Client: My target is a DUF3108 domain-containing protein from Alcanivoracaceae.

Target sequence: MQIRARNMLGEIRETTRFSWTEECLPQSLYYGNYRRGLGRERQATLTLDQRTGLATLTRNGEFSREFEIDADTTDILSQTLALQCLLQRGESGATTLDVASERRREPMTYQRLGEERVRTAAGRFNAVKLERVRDDDSGRRTLLWFAPELDYTLVRMIQDNGDDEYELELKRR

Starting minibinder: MSEEVEVTLIAEIDEDGKVIFTLTVVKPADAAPINVASVHPDDLEEVAELIEEGKERAVLDFSAESPDGLVWVLRKR

Predicted starting complex, target first:
């Protein structure tokens, strides 16, 4: 018998479960998140029932709300798969996804800004650049780069929260 | 048959304050490979709270059913 000791200061766990409605578009069936750290613990789960057309949100084990969904409703995690799929299909212009979050159902719109060369640790790629269109005054910006030569894999992302800016980049393919 | 996929993203902070990401994919054996990094921008904000404890970067290790795995690096700029 092996004994493993593991010290963790915090944890974020997110789960999506989905099925395909078309070749590559996800239909969300479940989304859950669990967060522990910094003296806090919280969780939320979202069950999306396509037979009834309703999603049920539970927070910390208790019912929070119920809302209507459509066949193409995604969740926070699977929406990135939907973006990738729509780009693979040649969608142009602004793309609006119907996203069920741990707070509400809301449209999330991404605008195609064009293509540009992107340098990453994994190499240089021609990438399609998207920006999330926000109608709030948060000052937050989200930029995404998907590379057609990698089947529209995400190769760069910038999240600017006003006070801090974070960059994700592909290191190895 | 309906093909259902379950993807779990786990971000853990070890005792040294390093953030480690793990991606787990559960799908039918005959389903197409899932070659995805599903890091949503809003999820990066939650990860950023974990990074603020003095870390400048995290590595996302993609251990899903992709043969080569994808690896991303997250930086605070």
């Amino acid at each position: 018998m092996q004994i493993r000791a593991r010290n963790m200061l915090g944890e974020i766990r997110e789960t999506t479960r989905f099925s395909w409605t078309e070749e590559c578009l996800p239909q969300s069936l479940y989304y859950g998140n669990y967060r522990r750290g910094l003296g806090r613990e919280r969780q939320a789960t979202l069950t999306l029932d396509q037979r009834t057309g309703l999603a049920t949100l539970t927070r910390n084990g208790e019912f929070s709300r119920e809302f209507e969904i459509d066949a193409d409703t995604t969740d926070i995690l699977s929406q990135t798969l939907a973006l990738q799929c729509l780009l693979q299909r040649g969608e142009s212009g602004a793309t609006t996804l119907d996203v069920a979050s741990e707070r509400r159902r809301e449209p999330m719109t991404y605008q195609r800004l064009g293509e540009e060369r992107v340098r990453t640790a994994a190499g240089r790629f021609n990438a399609v650049k998207l920006e999330r269109v926000r109608d709030d005054d948060s000052g937050r910006r989200t930029l995404l780069w998907f590379a057609p030569e990698l089947d529209y894999t995400l190769v760069r992302m910038i999240q600017d929260n006003g006070d801090d800016e974070y960059e994700l980049e592909l290191k190895r393919r | 048959m309906s093909e259902e996929v379950e993807v779990t993203l786990i971000a853990e902070i070890d005792e040294d304050g390093k953030v480690i990401f793990t991606l787990t994919v559960v799908k039918p054996a005959d389903a197409a490979p899932i070659n995805v990094a599903s890091v949503h921008p809003d999820d990066l904000e939650e990860v950023a709270e974990l990074i603020e404890e003095g870390k400048e970067r995290a590595v996302l290790d993609f251990s899903a059913e992709s043969p080569d795995g994808l690896v991303w690096v997250l930086r605070k700029r």

Consultant: All structures and effects on binding here are computed predictions, with no experiment behind them.

Client: What do the binder replacements p.Ala37Ser and p.Leu74Phe do in the first trial?

Consultant: Loop residue Ala37 grazes target Thr80 and Leu154, while Leu74, in strand 4, rests on target Leu168. The pair scores above the start and becomes the incumbent. Ser37 makes little contact, but Phe74 reaches target Tyr166, so aromatic packing may contribute.

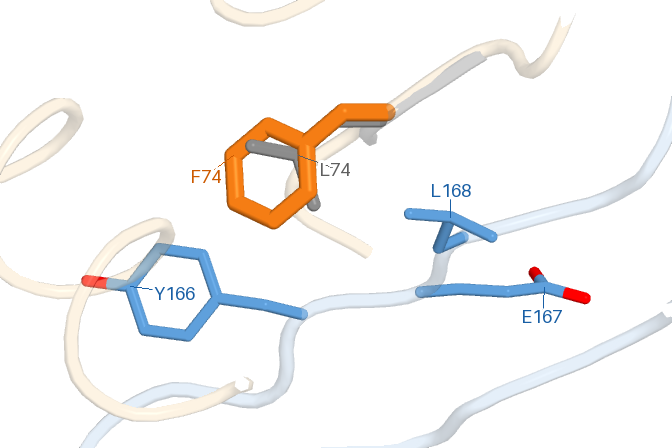
Binder p.Leu74Phe near target Tyr166 and Leu168, with the old side chain gray, the new orange and target residues blue. These views use one predicted model apiece and draw its polar contacts as dashes; the description keeps to bonds found in a majority of the models.

Client: What about p.Leu44Ile with p.Ala48Lys, in the helix?

Consultant: Leu44 lies against target Met157 and Leu168, and Ala48 against target Tyr166. This trial is predicted to weaken binding, so the incumbent stays. Lys48 gains a salt bridge to target Asp164, but Ile44 trades its partners for Tyr166, and two hydrogen bonds to target Gln159 disappear. Those losses may outweigh the bridge.

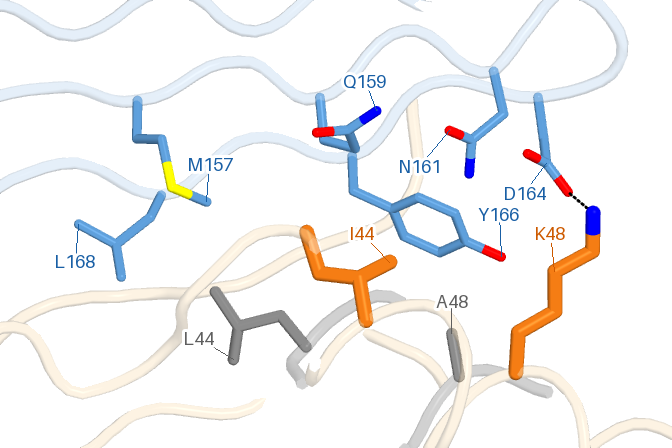
Binder p.Leu44Ile and p.Ala48Lys near target Met157, Asp164, Tyr166 and Leu168.

Client: And p.Asn35Arg with p.Asp42Glu?

Consultant: Loop residue Asn35 skims target Gln84, Asp151 and Thr153; helical Asp42 hydrogen-bonds to target Gln159. Binding is predicted to strengthen, and both replacements are kept. Glu42 gives up that bond, but Arg35 forms one with target Thr153, and binder Ser37 gains a backbone bond to target Leu154. Better anchoring of the loop is a plausible reason.

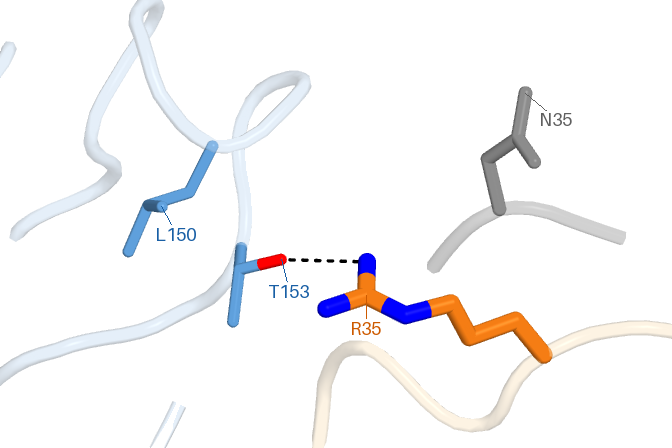
Binder p.Asn35Arg near target Leu150 and Thr153, with the old binder laid onto the new pose.

Client: How do p.Glu4Ile, p.Gly69Leu and p.Arg75His fare?

Consultant: Glu4, just before strand 1, salt-bridges to target Arg17. In strand 4, Gly69 grazes the target's last residues and Arg75 salt-bridges to target Glu169. The trio scores far below the incumbent. Ile4 and His75 still touch those partners but lose the charge pairing, a likely cost, and Leu69 finds no lasting contact.

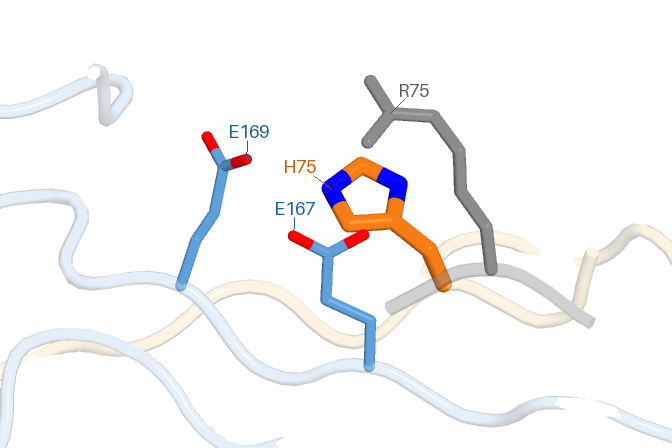
Binder p.Arg75His beside target Glu167 and Glu169.

Client: What happens with p.Val7Tyr, p.Ala11His and p.Leu23Arg?

Consultant: In strand 1, Val7 and Ala11 make backbone hydrogen bonds to target Thr16 and Ile12; Leu23, in strand 2, has no stable target contact. These are predicted to weaken binding greatly and are dropped. The bonds survive and Tyr7 reaches target Phe18 and Leu81, but binder Ser37 loses its hold on target Thr153 and Leu154. The rings may crowd the interface, or Arg23 may unsettle the binder's fold.

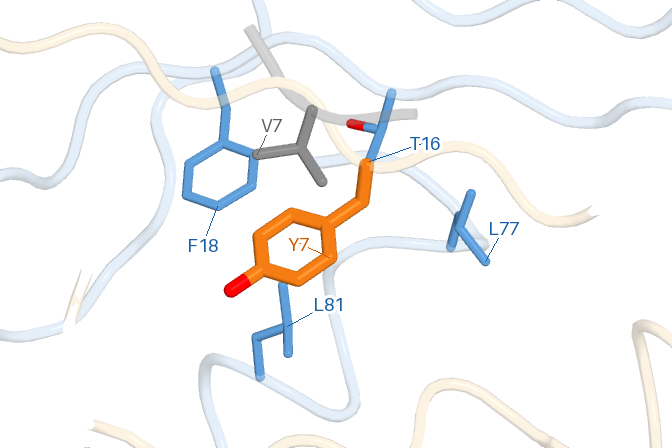
Binder p.Val7Tyr among target Thr16, Phe18, Leu77 and Leu81.

Client: And p.Glu4Trp with p.Ile13Trp?

Consultant: Glu4 pairs with target Arg17, and Ile13, late in strand 1, nestles against target Leu9 and Gly10. The result scores below the incumbent, which stands. Trp4 cannot form the salt bridge, and Trp13 keeps its backbone bonds but shifts its packing from Leu9 toward target Glu11 and Ile12. Either could be responsible.

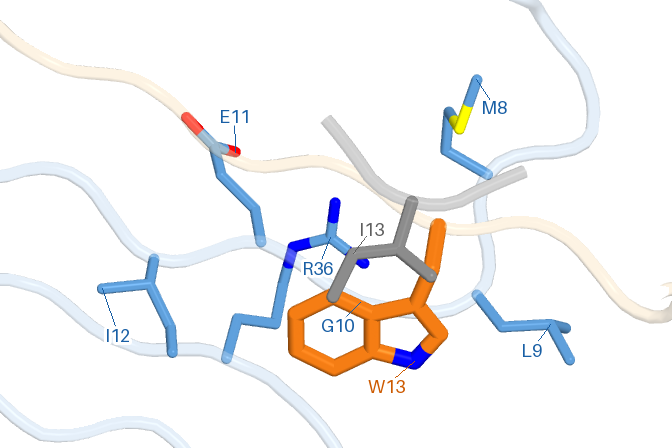
Binder p.Ile13Trp beside target Leu9, Gly10, Glu11 and Ile12.

Client: What of p.Ser38Val, p.Asp43Phe and p.Val73Arg?

Consultant: Loop residue Ser38 has only glancing contacts, and helical Asp43 sits near the like-charged target Glu14. Val73 bonds to the backbone of target Glu169 and leans on target Lys171. Together they score above the incumbent and replace it. Phe43 covers target Ile12 and Glu14, probably exchanging repulsion for useful packing. Val38 remains loosely engaged, and Arg73 has valine's contacts.

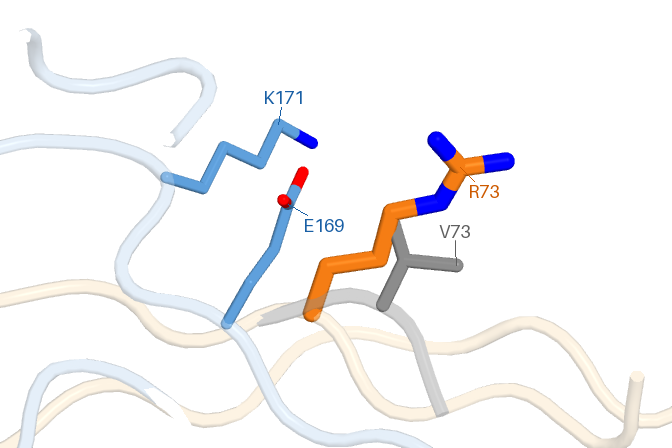
Binder p.Val73Arg beside target Glu169 and Lys171.

Client: Do p.Ser2Ala and p.Leu9Ala matter?

Consultant: Ser2, near the binder's start, brushes target Ser19 and Trp20, while Leu9 in strand 1 bonds to the backbone of target Glu14. The trial scores about level, leaving the incumbent in place. Ala9 preserves that bond, suggesting the leucine side chain is dispensable.

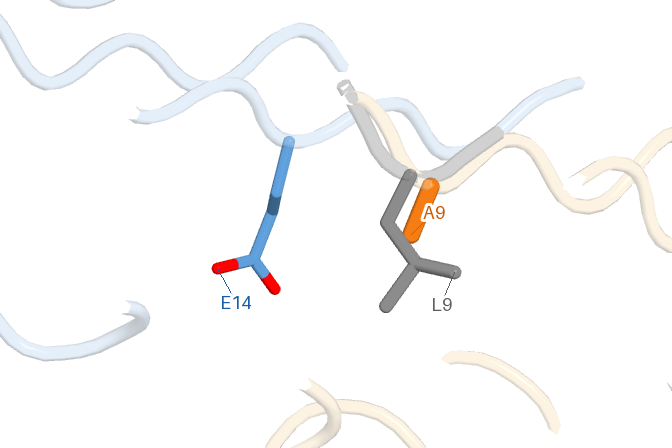
Binder p.Leu9Ala beside target Glu14.

Client: Now p.Glu3Ala, p.Ala48Glu, p.Ser63Ala and p.Arg75Gln?

Consultant: Loop residue Glu3 skims target Trp20, and Ala48 touches target Tyr166. Ser63, in strand 3, hydrogen-bonds to target Lys171, and Arg75 here salt-bridges to target Glu167. The set is predicted to weaken binding and is discarded. Ala63 and Gln75 forfeit those side-chain bonds, and Glu48 brings negative charge near target Asp164. That probably outweighs new hydrogen bonds from Ala3 to Trp20 and Glu48 to Tyr166.

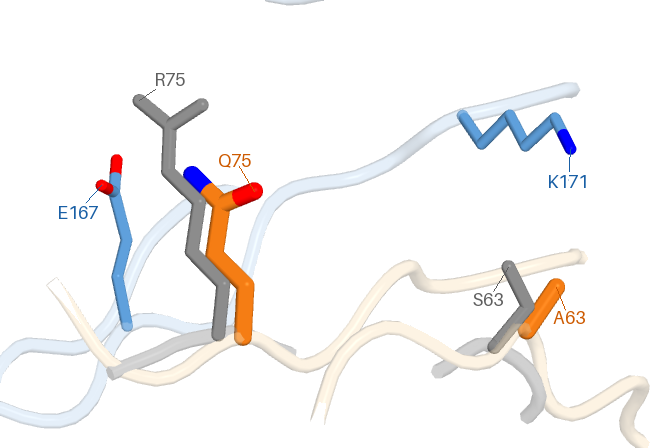
Binder p.Arg75Gln and p.Ser63Ala near target Glu167 and Lys171.

Client: How about p.Glu6Leu with p.Ile20Leu?

Consultant: Glu6, in strand 1, touches target Thr15 and salt-bridges to target Arg17; Ile20, in strand 2, has no regular partner on the target. Predicted binding is essentially unchanged, so neither is adopted. Leu20 stays uninvolved, and Leu6 lies against Thr15 and Arg17. Binder Glu4 picks up the Arg17 bridge, perhaps compensating.

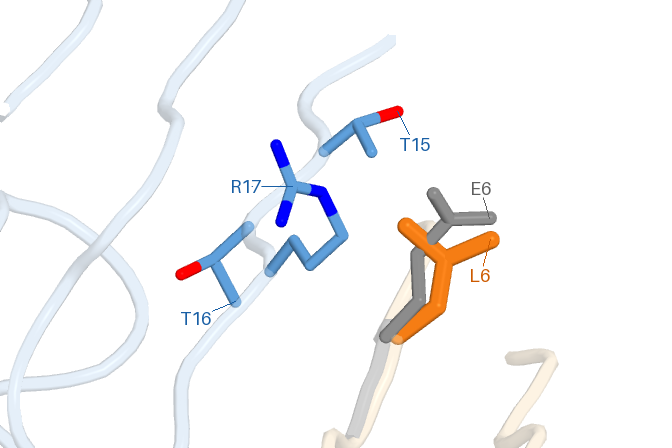
Binder p.Glu6Leu beside target Thr15, Thr16 and Arg17.

Client: What follows from p.Asp14Asn, p.Arg35His, p.Arg73Lys and p.Phe74Glu?

Consultant: Asp14, in strand 1, grazes target Asn7 through Leu9, and Arg35 here salt-bridges to target Asp151. Arg73 bonds to the backbone of target Glu169, and Phe74 covers target Tyr166 and Leu168. Against the incumbent, which remains, this scores far below. The pose shifts: Lys73's backbone bond moves to target Glu167, and His35 loses the bridge. Asn14 changes little. Glu74 leaves Leu168 and approaches target Asp164, so an acid at this hydrophobic site is a likely contributor.

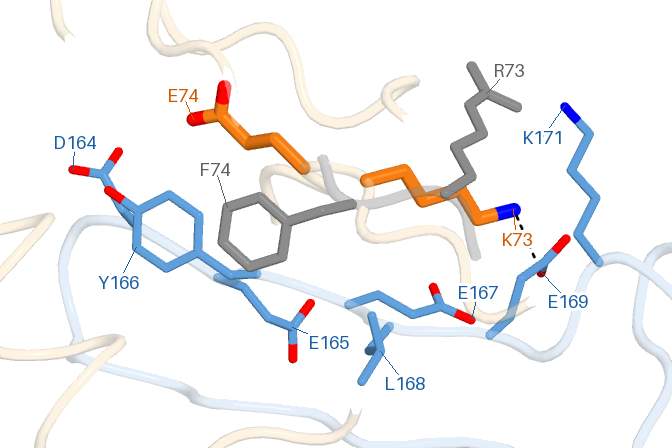
Binder p.Arg73Lys and p.Phe74Glu along target Asp164 through Glu169 and Lys171.

Client: And p.Asp14Glu, p.Phe43Leu, p.Ala48Gly and p.Arg73Asn?

Consultant: Asp14 is peripheral, Phe43 covers target Ile12 and Glu14, Ala48 meets target Tyr166, and Arg73 contacts target Glu169 and Lys171. These four score below the incumbent and are set aside. Positions 14 and 73 keep their contacts, but Leu43 no longer reaches the target's Glu14, and Gly48 hardly touches Tyr166. Thinner packing and glycine's tendency to loosen helices may explain it.

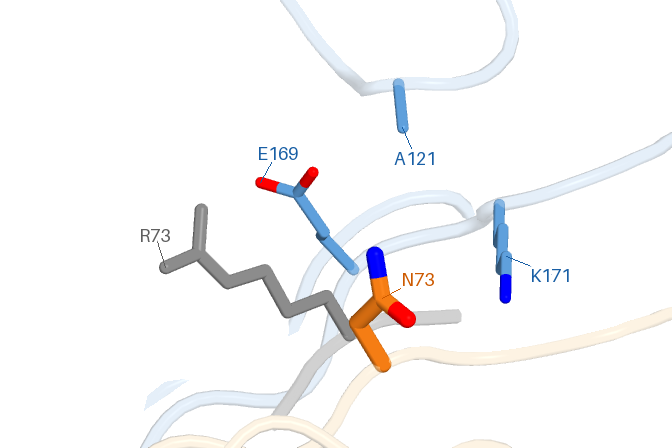
Binder p.Arg73Asn near target Ala121, Glu169 and Lys171.

Client: What do p.Glu65Met and p.Lys76Ile do?

Consultant: Glu65 in strand 3 salt-bridges to target Arg172, and Lys76 in strand 4 to target Asp164. Replacing both is predicted to weaken binding, so the incumbent holds. Met65 loses steady contact and Ile76 retains only packing on target Tyr166, suggesting that at least one bridge matters.

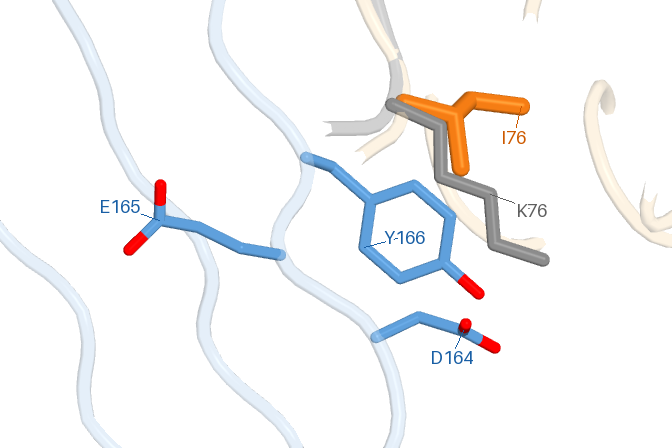
Binder p.Lys76Ile near target Asp164, Glu165 and Tyr166.

Client: How about p.Leu9Ala, p.Ile13Val, p.Glu46Lys and p.Lys55Gly?

Consultant: Leu9 and Ile13 pair by backbone with the target's strand, helical Glu46 sits near the like-charged target Glu14, and loop residue Lys55 brushes target Leu9. This combination scores above the incumbent and takes over. Ala9 and Val13 preserve the pairing, while Gly55 has no lasting contact. Lys46 salt-bridges to Glu14, hydrogen-bonds to target Tyr31 and lies on target Ile12. Turning repulsion into attraction is the likeliest reason, though this replacement is never tried alone.

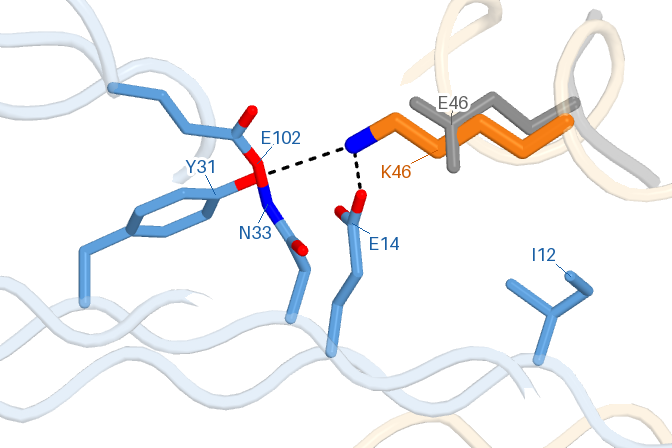
Binder p.Glu46Lys among target Ile12, Glu14 and Tyr31.

Client: And p.Glu12Thr, p.Ala31Leu and p.Trp72Tyr?

Consultant: Glu12, in strand 1, touches target Met8 near the like-charged target Glu11. Loop residue Ala31 has no stable target contact, and Trp72, in strand 4, rests on target Leu168 and Leu170. The trial is predicted to weaken binding and is not kept. Thr12 removes the repulsion, Leu31 stays uninvolved, and Tyr72 adds a hydrogen bond to the backbone of target Leu154. However, binder Val36 loses its packing on the target helix around Leu81, a possible cost; the contacts give no clear explanation.

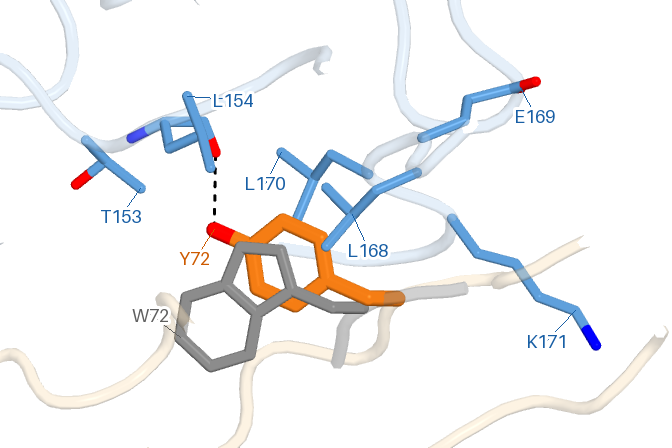
Binder p.Trp72Tyr among target Leu154, Leu168 and Leu170.

Client: Which design is best overall?

Consultant: The one from the trial introducing Lys46. It scores far above the start, with a confidently predicted interface.

Final sequence: MSEEVEVTAIAEVDEDGKVIFTLTVVKPADAAPIRVSVVHPEFLEKVAELIEEGGERAVLDFSAESPDGLVWRFRKR

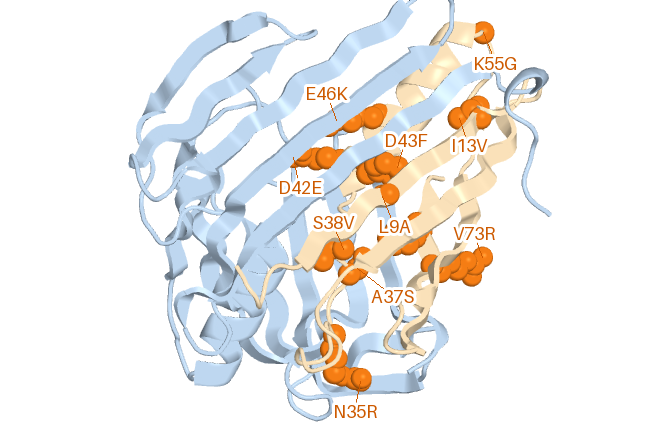
The final complex, with the target pale blue, the binder pale orange and side chains that differ from the start as orange spheres.

Client: What does this target want from a binder?

Consultant: The predictions favor backbone pairing along two target edges: binder residues 5 to 13 with target Leu9 through Phe18, and binder 71 to 75 with target Glu167 through Arg172. Modest side chains suffice at binder positions 7, 9, 11 and 13. Between the edges, the favored binder has Trp72, Phe74 and Leu44 on the target's Tyr166, Leu168 and Leu170 surface, Val36 against target Leu81, and Arg35 reaching target Thr153. Near target Ile12 and Glu14, it has an aromatic at 43 and a positive charge at 46.

The predictions also favor complementary charges: binder Arg75 and Lys76 facing target Glu167, Glu169 and Asp164, binder Glu65 facing target Arg172, and an acid at binder position 4 or 6 for target Arg17. They argue against acids near target Glu14 or Asp164, bulky rings at binder positions 7, 11 and 13, and stripping out several salt bridges. Since every trial combines replacements, these individual preferences remain inferences.